Mutating a nanobody against a Bacteroides glycosyltransferase

The target is a glycosyltransferase family 2 protein from Bacteroides.

Target sequence: SPLISVIVPVYNAENYVAKTIDSVLDQTYRNFELILVDDGSEDQTKDILIKYASLHSRIKLICQSNQGQNRARETGANMAAGEYLFFLDADDLIKPLTLQALVDSSDNCRSDLVVSNIFL

Starting nanobody, numbered sequentially along the chain: QLQLVESGGGLVQPGGSLRLSCEASGFVSDDIAYGWYRQAPGKQRELVAFISGSGTTDYADSVKGRFTISRDNAKNTVYLQMNSLRPEDTAIYYCAALTFEGGLLRRYWGKGTPVTVSS

Backbone model:
């Protein structure tokens, strides 16, 4: 079971980040870490993220000054320990089988694949 | 290095009250957050009360309305007021501090203070 690093760049997301985090925590595939990168939020986002980290040992939280979404993704990737990287926007939801399906599809390649998944 | 020392635990009858204290020493930043956790024998450690650096609080459903977390930043101390105690509140209570070091959120633990609620 490969470790998946789910990377979520976050900026001023107080109204939606909790649902996004919950969708990751509800995954049927359990071998994951969740890396939250607060990109200098000015609203209640950071407090929400700290609370989630206090509740769930699988969550790593990193804060940085606002440098934009691509830089925040890079920060998260640099801290990732997983064989696969899965990037998720702070306002996107994933279905419970999303990470399992990723693992199932990658088994055919037998490689350390960096996977980007954009849910619209 | 940040250190946490809990006090105030003890033996109390059901319906009683206790106040736990946790003093932080070492480097204590203004944005530090605190949590009170508890661990009953054979159980996983669970968060019962949380207070952010800005003073926002949250509680586990099992203690809501009975426990109150508060902080005194001048003393680097966090408190847990526990009212209407029940036997199921029996546990070792741990203070935790959450703070950023090099951008990464770190959690520091106290050694714990036991609370026994027994009739």
């Amino acid at each position: 079971s490969p470790l998946i690093s789910v990377i979520v760049p976050v900026y001023n997301a107080e109204n939606y980040v909790a649902k996004t985090i919950d969708s990751v925590l509800d995954q049927t595939y359990r071998n994951f870490e969740l890396i939250l990168v607060d990109d200098g939020s000015e609203d209640q986002t950071k407090d929400i993220l700290i609370k989630y980290a206090s509740l769930h040992s699988r969550i790593k939280l990193i804060c940085q000054s606002n440098q934009g979404q691509n830089r925040a993704r890079e920060t998260g990737a640099n801290m990732a320990a997983g064989e696969y990287l899965f990037f998720l926007d702070a306002d996107d939801l994933i279905k419970p089988l999303t990470l399992q399906a990723l693992v199932d599809s990658s088994d055919n390649c037998r490689s350390d694949l960096v996977v980007s998944n954009i849910f619209l | 290095q940040l250190q946490l020392v809990e006090s105030g635990g003890g033996l109390v009858q059901p319906g009683g009250s206790l106040r736990l204290s946790c003093e932080a020493s070492g480097f204590v930043s203004d944005d530090i957050a605190y949590g009170w956790y508890r661990q009953a024998p054979g159980k996983q450690r669970e968060l019962v009360a949380f207070i952010s650096g800005s003073g926002t609080t949250d509680y586990a459903d099992s203690v809501k309305g009975r426990f109150t977390i508060s902080r005194d930043n001048a003393k680097n101390t966090v408190y847990l007021q526990m009212n209407s105690l029940r036997p199921e509140d029996t546990a070792i209570y741990y203070c935790a501090a959450l703070t950023f070091e090099g951008g990464l959120l770190r959690r520091y633990w106290g050694k714990g203070t036991p609370v026994t609620v027994s009739s």

All structures and binding effects here are computed rather than measured.

Trial 1. Problem: The nanobody's CDR3 residues Leu98 and Leu104 rest on target helices, the first on Ile50 and Ser54, the second on Met79. Give me a call on L98F with L104I: keep, cut, or indifferent? Solution: Keep; predicted binding improves, and this becomes the parent for further mutations. Both replacements retain their partners, although binder Arg107 releases target Ala53 and Ser54. The larger Phe98 may cover the helix better, but the two effects are not separated.

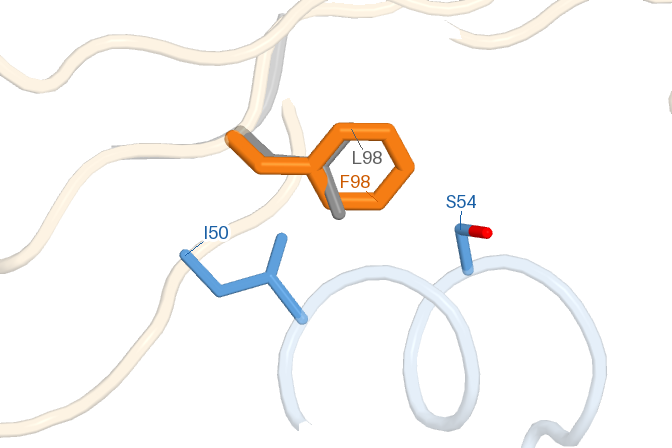
L98F beside target Ile50 and Ser54, with the old side chain gray, the new one orange and target residues blue. Each close-up shows one of several predicted models, with close polar atoms joined by dashes; the discussion ignores those that don't recur across predictions.

Trial 2. Problem: Binder Ile32 in CDR1 has no steady partner, Ser54 in CDR2 hydrogen-bonds to target Asp47, and Ile104 meets target Met79. Briefly: I32F, S54R and I104N, and binding? Solution: Together they improve predicted binding, giving a new parent. Arg54 forms a salt bridge with target Asp47 and a hydrogen bond to the Asp43 backbone, and binder Arg107 regains its bond to target Ala53. Phe32 has no steady partner either, and Asn104 only grazes target Leu61, Ile62 and Met79. A positive charge at this acidic patch plausibly helps.

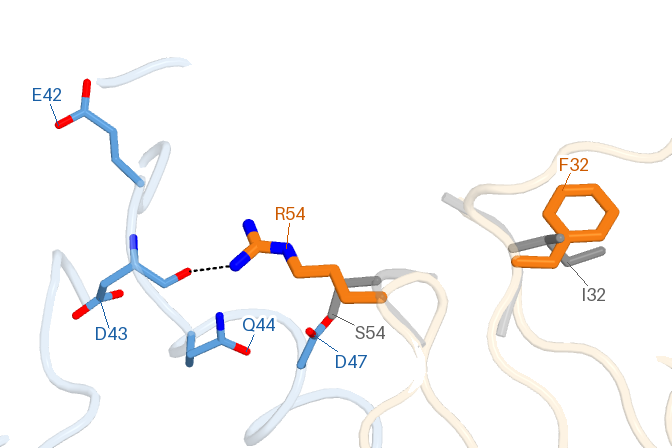
S54R and I32F, with target Glu42, Asp43, Gln44 and Asp47.

Trial 3. Problem: In CDR2, Ser52 lies against target Asp47 and Asp58 forms a salt bridge with target Lys51; in CDR3, Gly103 pairs backbones with target Cys63. Are S52R, D58P and G103R a gain-of-affinity combination? Solution: No, predicted affinity falls steeply. No reliable bound arrangement emerges, so the new contacts are unknown. Either arginine may crowd a close-fitting site, while proline removes a charge and constrains the backbone.

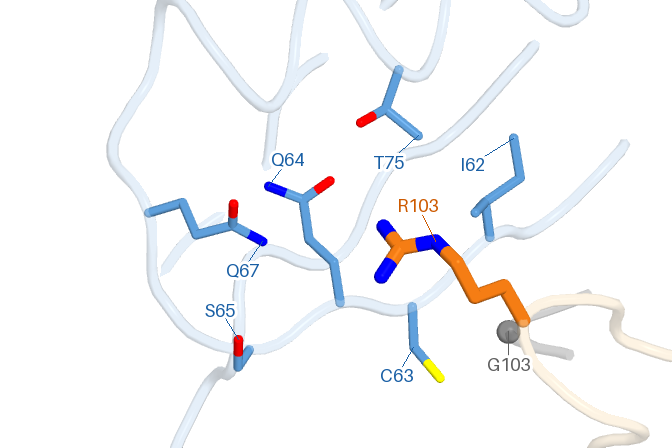
G103R laid onto the parent's pose, near target Ile62, Cys63, Gln64 and Thr75.

Trial 4. Problem: CDR1 Ala33 brushes target Ile50, while binder Asp58 and Gly103 hold target Lys51 and Cys63, respectively. Your call on A33I, D58S and G103D: keep, cut, or indifferent? Solution: Cut; predicted binding is far worse, and the nanobody cannot be placed with confidence. Glycine is replaced here as in trial 3, suggesting that the backbone pairing leaves little room for a side chain, though neither trial isolates it.

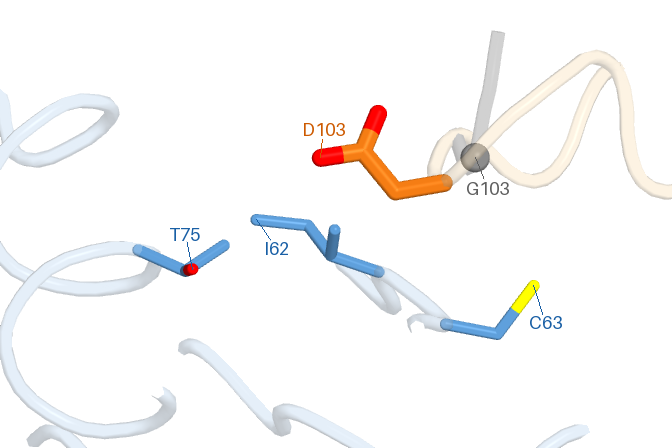
G103D overlaid on the parent's pose, with target Ile62, Cys63 and Thr75.

Trial 5. Problem: Neither Thr99 nor Arg106 in CDR3 touches the target steadily. Briefly, what do T99A and R106Q do to binding? Solution: They have essentially no predicted effect, and the parent stays. Ala99 and Gln106 also lack steady partners, which probably explains why losing a hydroxyl and a charge matters so little.

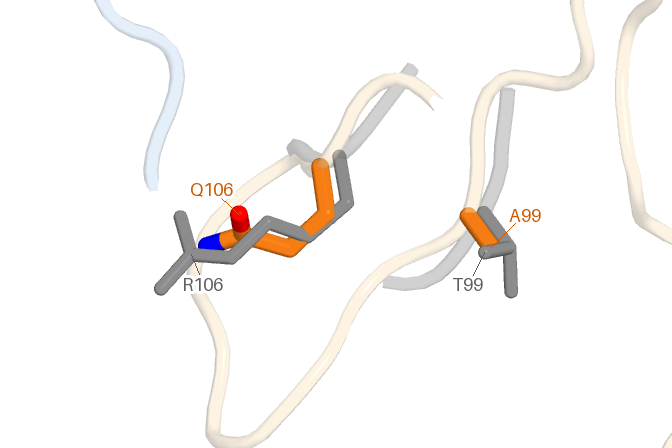
T99A and R106Q, with no target residue close enough to draw.

Trial 6. Problem: Binder Arg54 engages target Asp43 and Asp47, and binder Phe98 covers target Ile50 and Ser54. Do the reversions R54S and F98L gain affinity? Solution: No, they greatly reduce predicted affinity. The serine offers only a hydrogen bond to Asp47, while Leu98 keeps the ring's partners. Binder Leu105 loses target Ile50, and binder Arg107 settles against target Ser54. The missing charge and smaller hydrophobic surface may both contribute.

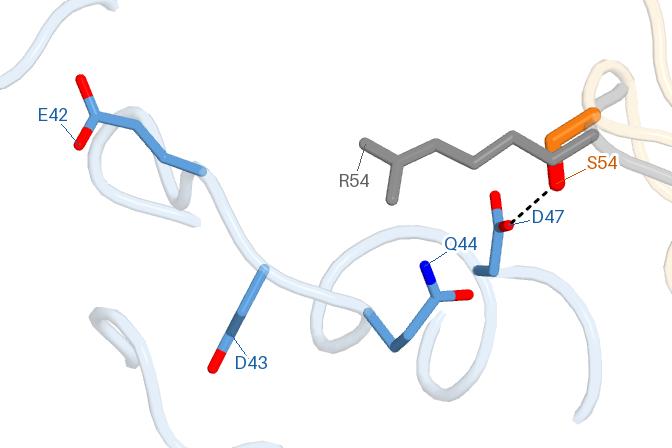
R54S beside target Glu42, Asp43, Gln44 and Asp47.

Trial 7. Problem: Binder Arg54 holds target Asp43 and Asp47, Asn104 skims target Leu61, Ile62 and Met79, and Arg107 bonds to the target's Ala53 backbone. Make a call on R54S, N104L and R107P: keep, cut, or indifferent? Solution: Cut; modelled binding worsens sharply. Leu104 gains contact with Met79, but binder Ser54 only hydrogen-bonds to Asp47, and Pro107 has no steady partner. Losing both arginines' interactions probably outweighs the added packing.

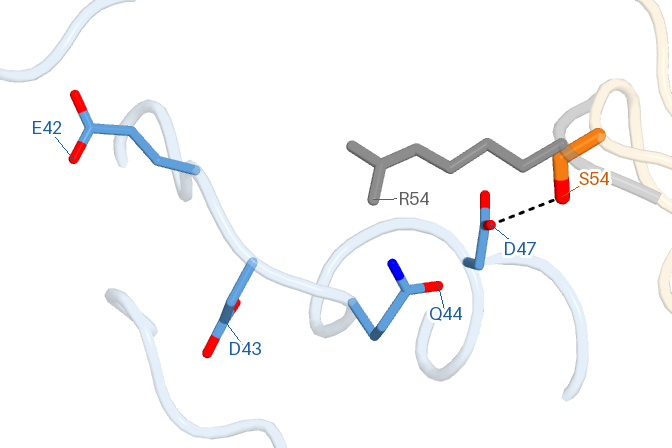
R54S with target Asp47 and the neighbouring Glu42, Asp43 and Gln44.

Trial 8. Problem: Binder Ser52 sits against target Asp47, and Asn104 lightly touches target Leu61, Ile62 and Met79. In brief: S52K with N104L, and binding? Solution: They severely impair predicted binding, leaving no dependable pose. Lysine near aspartate sounds attractive, but a long side chain may not fit where serine does. Leu104 is accommodated in the starting design, so suspicion falls mainly on Lys52.

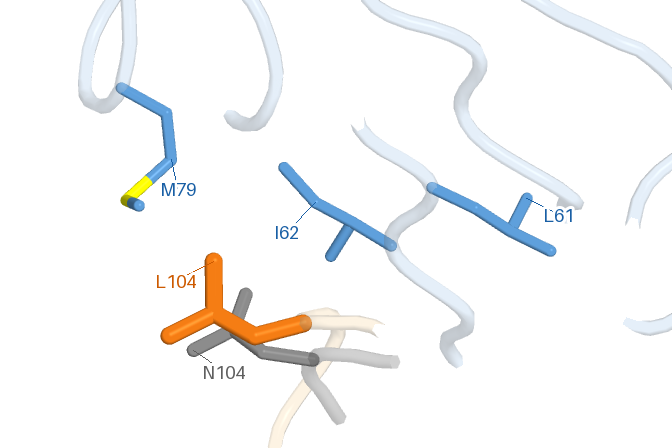
N104L laid onto the parent's pose, beside target Leu61, Ile62 and Met79.

Trial 9. Problem: CDR1 Asp30 has no steady target contact, while binder Arg54 reaches target Asp43 and Asp47. Are D30S and R54S a gain-of-affinity pair? Solution: No, they reduce predicted affinity. Ser30 remains unengaged, binder Ser54 hydrogen-bonds to Asp47, and binder Arg107 loses target Ala53. The lost salt bridge is a likely cause. The steeper fall in trial 6 hints that Phe98 contributes too.

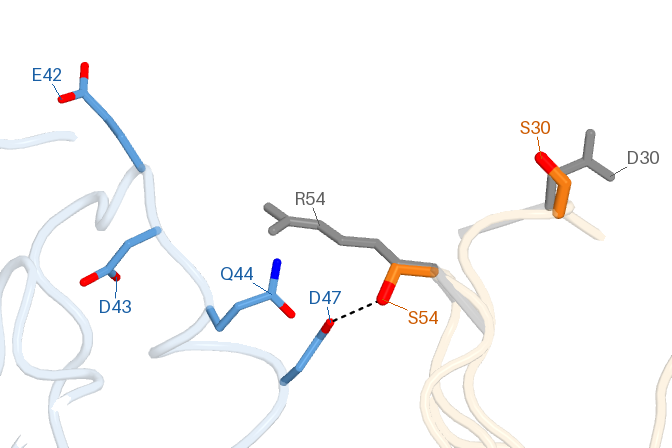
R54S and D30S, with target Glu42, Asp43, Gln44 and Asp47.

Trial 10. Problem: Binder Arg54 engages target Asp43 and Asp47, and Phe98 covers target Ile50 and Ser54. CDR3 Leu105 nestles against target Ile50 and Leu61, pairing backbones with the latter. Give me a call on R54Y, F98E and L105Y: keep, cut, or indifferent? Solution: Cut; computed binding is far worse, with no trustworthy pose. Plausibly, Glu98 buries a charge against hydrophobic Ile50, Tyr105 is too bulky, and Tyr54 forfeits the salt bridge.

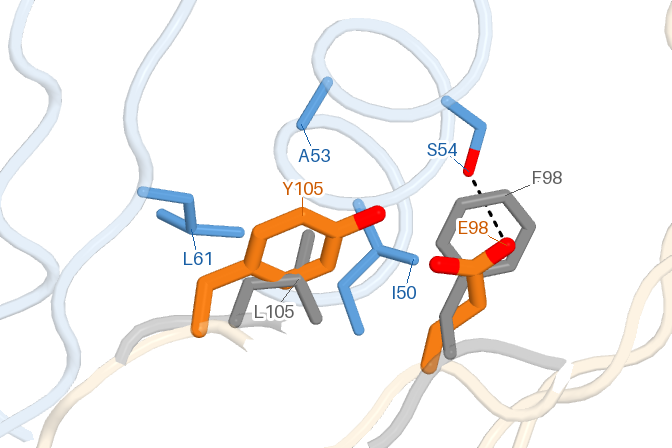
L105Y and F98E, with target Ile50, Ala53, Ser54 and Leu61.

Trial 11. Problem: Binder Thr99 and Arg106 lack steady partners, and Asn104 grazes target Leu61, Ile62 and Met79. Briefly: T99A, N104I and R106Q, and binding? Solution: They improve predicted binding, and all three enter the new parent. Ile104 packs against Met79, while binder Arg54 loses its bond to target Asp43. Since the other two mutations are neutral in trial 5, the gain points to N104I, probably because a hydrophobic side chain suits methionine better than an amide does.

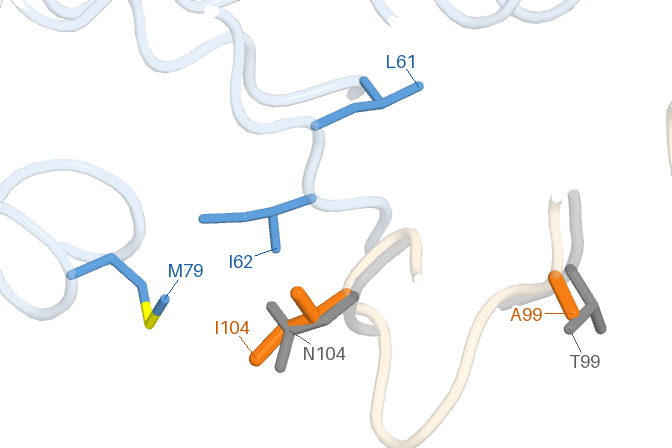
N104I and T99A, with target Leu61, Ile62 and Met79.

Trial 12. Problem: Binder Ala33 just reaches target Ile50, while Leu105 contacts target Ile50 and Leu61 and bonds to the latter's backbone. Are A33L and L105M gain-of-affinity mutations? Solution: No, together they sharply reduce predicted affinity, and the placement becomes uncertain. As in trial 4, extra bulk at position 33 may crowd the helix, although flexible methionine could also be a poor substitute for Leu105.

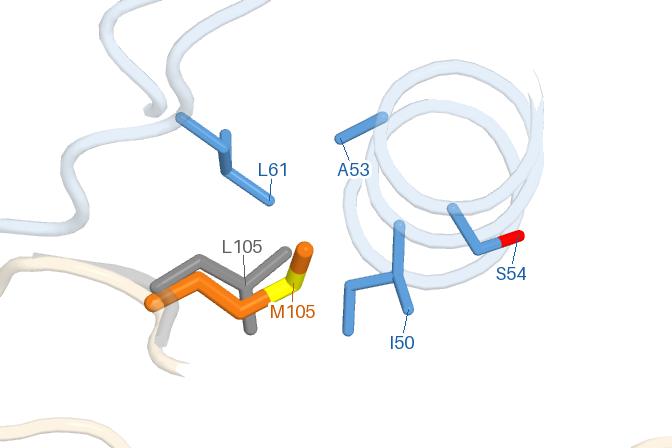
L105M beside target Ile50, Ala53, Ser54 and Leu61.

Trial 13. Problem: CDR2 Phe50 spans target Ile50, Lys51 and Ser54, and binder Arg107 bonds to the target's Ala53 backbone. Your call on F50V with R107F: keep, cut, or indifferent? Solution: Cut; expected binding is much worse, and no convincing pose emerges. Valine probably covers too little of the helix, and a phenylalanine side chain cannot donate arginine's hydrogen bond. Either loss could dominate.

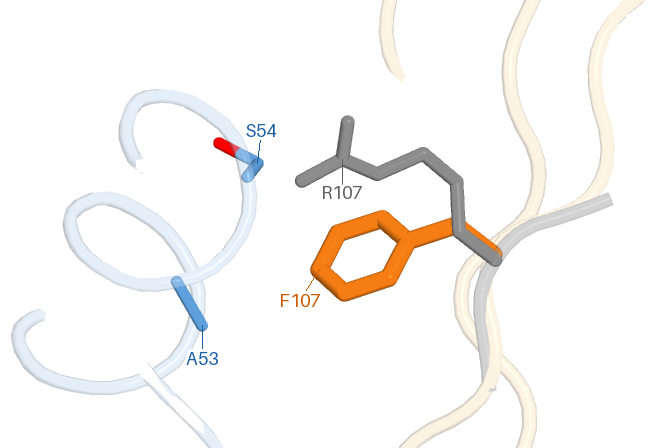
R107F beside target Ala53 and Ser54.

Trial 14. Problem: Binder Phe50 covers target Ile50, Lys51 and Ser54; Ser52 meets target Asp47; and CDR3 Phe100 touches target Lys46, Ile50, Leu61 and Cys63. Briefly, what do F50I, S52D and F100I do to binding? Solution: They greatly impair predicted binding. Binder Ile50 merely brushes the helix, Ile100 retains only Cys63, and Asp52 puts a negative charge beside Asp47. Binder Leu47, Phe98 and Ile104 lose target Ser54, Ile50 and Met79, respectively, though Arg107 gains a bond to the target's Ile59 backbone. Repulsion and poorer packing likely combine.

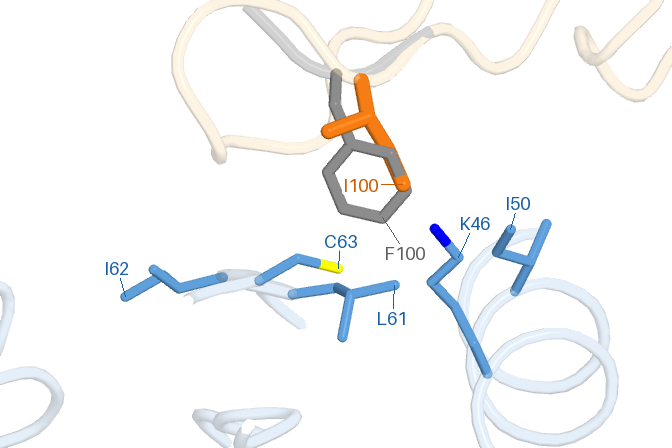
F100I among target Lys46, Ile50, Leu61, Ile62 and Cys63.

Trial 15. Problem: In this parent, binder Arg54 only skims target Glu42, Asp43, Gln44 and Asp47, and Ile104 rests on target Met79. Do R54S and I104L gain affinity? Solution: No, predicted affinity is about unchanged, and the parent stays. Binder Ser54 hydrogen-bonds to Asp47, and Leu104 keeps Met79. Unlike in trial 9, the arginine has no steady salt bridge to lose, which may explain the tolerance.

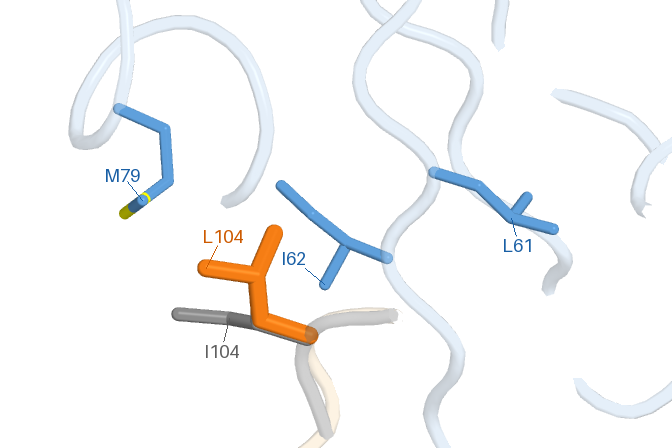
I104L beside target Leu61, Ile62 and Met79.

Trial 16. Problem: CDR2 Thr56 grazes target Gln44, Asp58 pairs with target Lys51, and binder Phe100 touches target Lys46, Ile50, Leu61 and Cys63. Make a call on T56L, D58S and F100T: keep, cut, or indifferent? Solution: Indifferent; predicted binding is flat, so the parent stays. Ser58 scarcely reaches Lys51, and Thr100 keeps only Cys63. However, binder Leu56 and Arg54 now pack against target Asp47, binder Ser52 hydrogen-bonds to it, and Arg54 regains the target's Asp43 backbone. These gains may offset the losses.

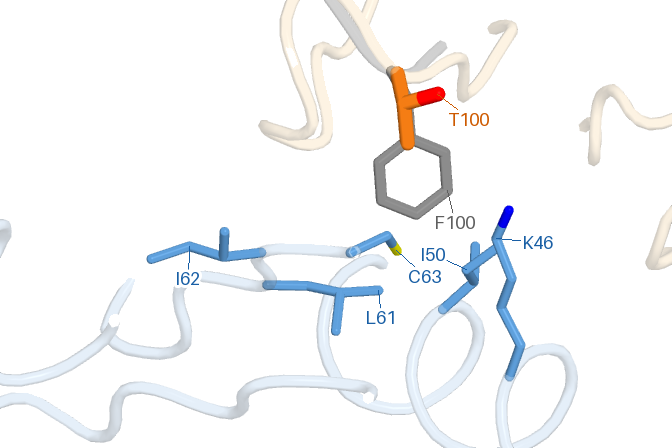
F100T among target Lys46, Ile50, Leu61, Ile62 and Cys63.

Trial 17. Problem: Binder Arg54 skims the target's acidic patch, Thr56 brushes target Gln44, and Ile104 meets target Met79. In brief: R54S, T56S and I104L, and binding? Solution: No appreciable effect is predicted, and the parent stays. Binder Ser54 hydrogen-bonds to target Asp47, Ser56 grazes the same residue, and Leu104 holds Met79. Apparently either leucine or isoleucine can supply that hydrophobic contact.

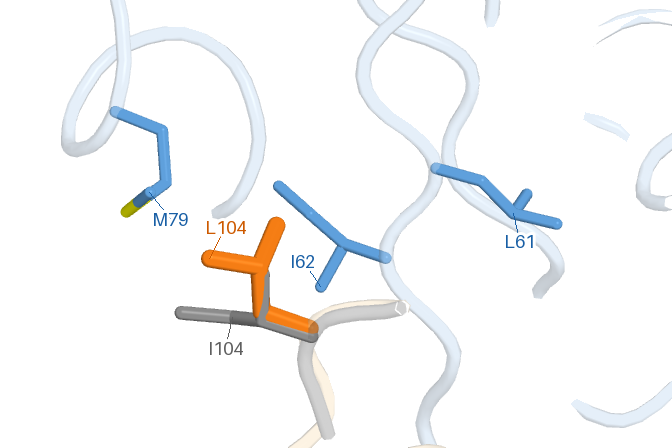
I104L with target Leu61, Ile62 and Met79.

The best design comes from trial 11. It carries I32F, S54R, L98F, T99A, L104I and R106Q, and is predicted to bind far better than the start, with a confidently modelled interface.

Final sequence: QLQLVESGGGLVQPGGSLRLSCEASGFVSDDFAYGWYRQAPGKQRELVAFISGRGTTDYADSVKGRFTISRDNAKNTVYLQMNSLRPEDTAIYYCAAFAFEGGILQRYWGKGTPVTVSS

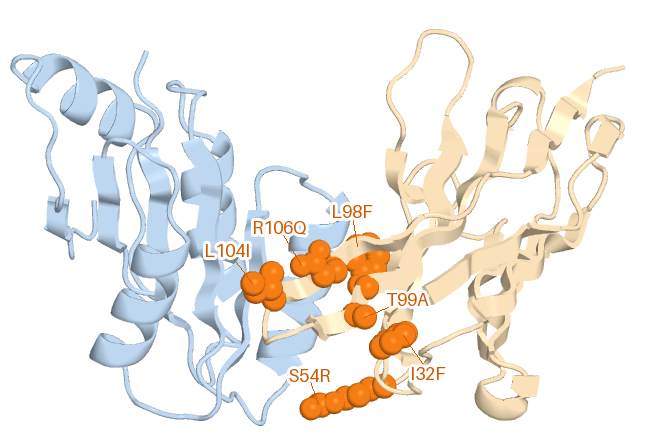
The final complex, with the target pale blue, the binder pale orange and side chains that differ from the start as orange spheres.

What does this target want? The predictions favor hydrophobic cover for its helix around Ile50 and Ser54, supplied by binder Phe50, Phe98 and Leu105 and flanked by framework Leu47. Binder Tyr37 and Arg107 add hydrogen bonds to that helix's backbone. Along the target's strand, the favored designs pair the backbones of binder Gly103 and Leu105 with Cys63 and Leu61, and place isoleucine or leucine at 104 against target Met79.

Binder Arg54 appears useful when it forms a salt bridge with target Asp47, and dispensable otherwise. Binder Phe100 bridges helix and strand, and Asp58 complements target Lys51, but both can give way in a design that gains contacts around Asp47. The predictions disfavor designs with larger residues at binder positions 33, 52 or 103, negative charge at 52 or 98, or replacements for Phe50, Leu105 or Arg107, though each of these warnings rests on mutations made in combination.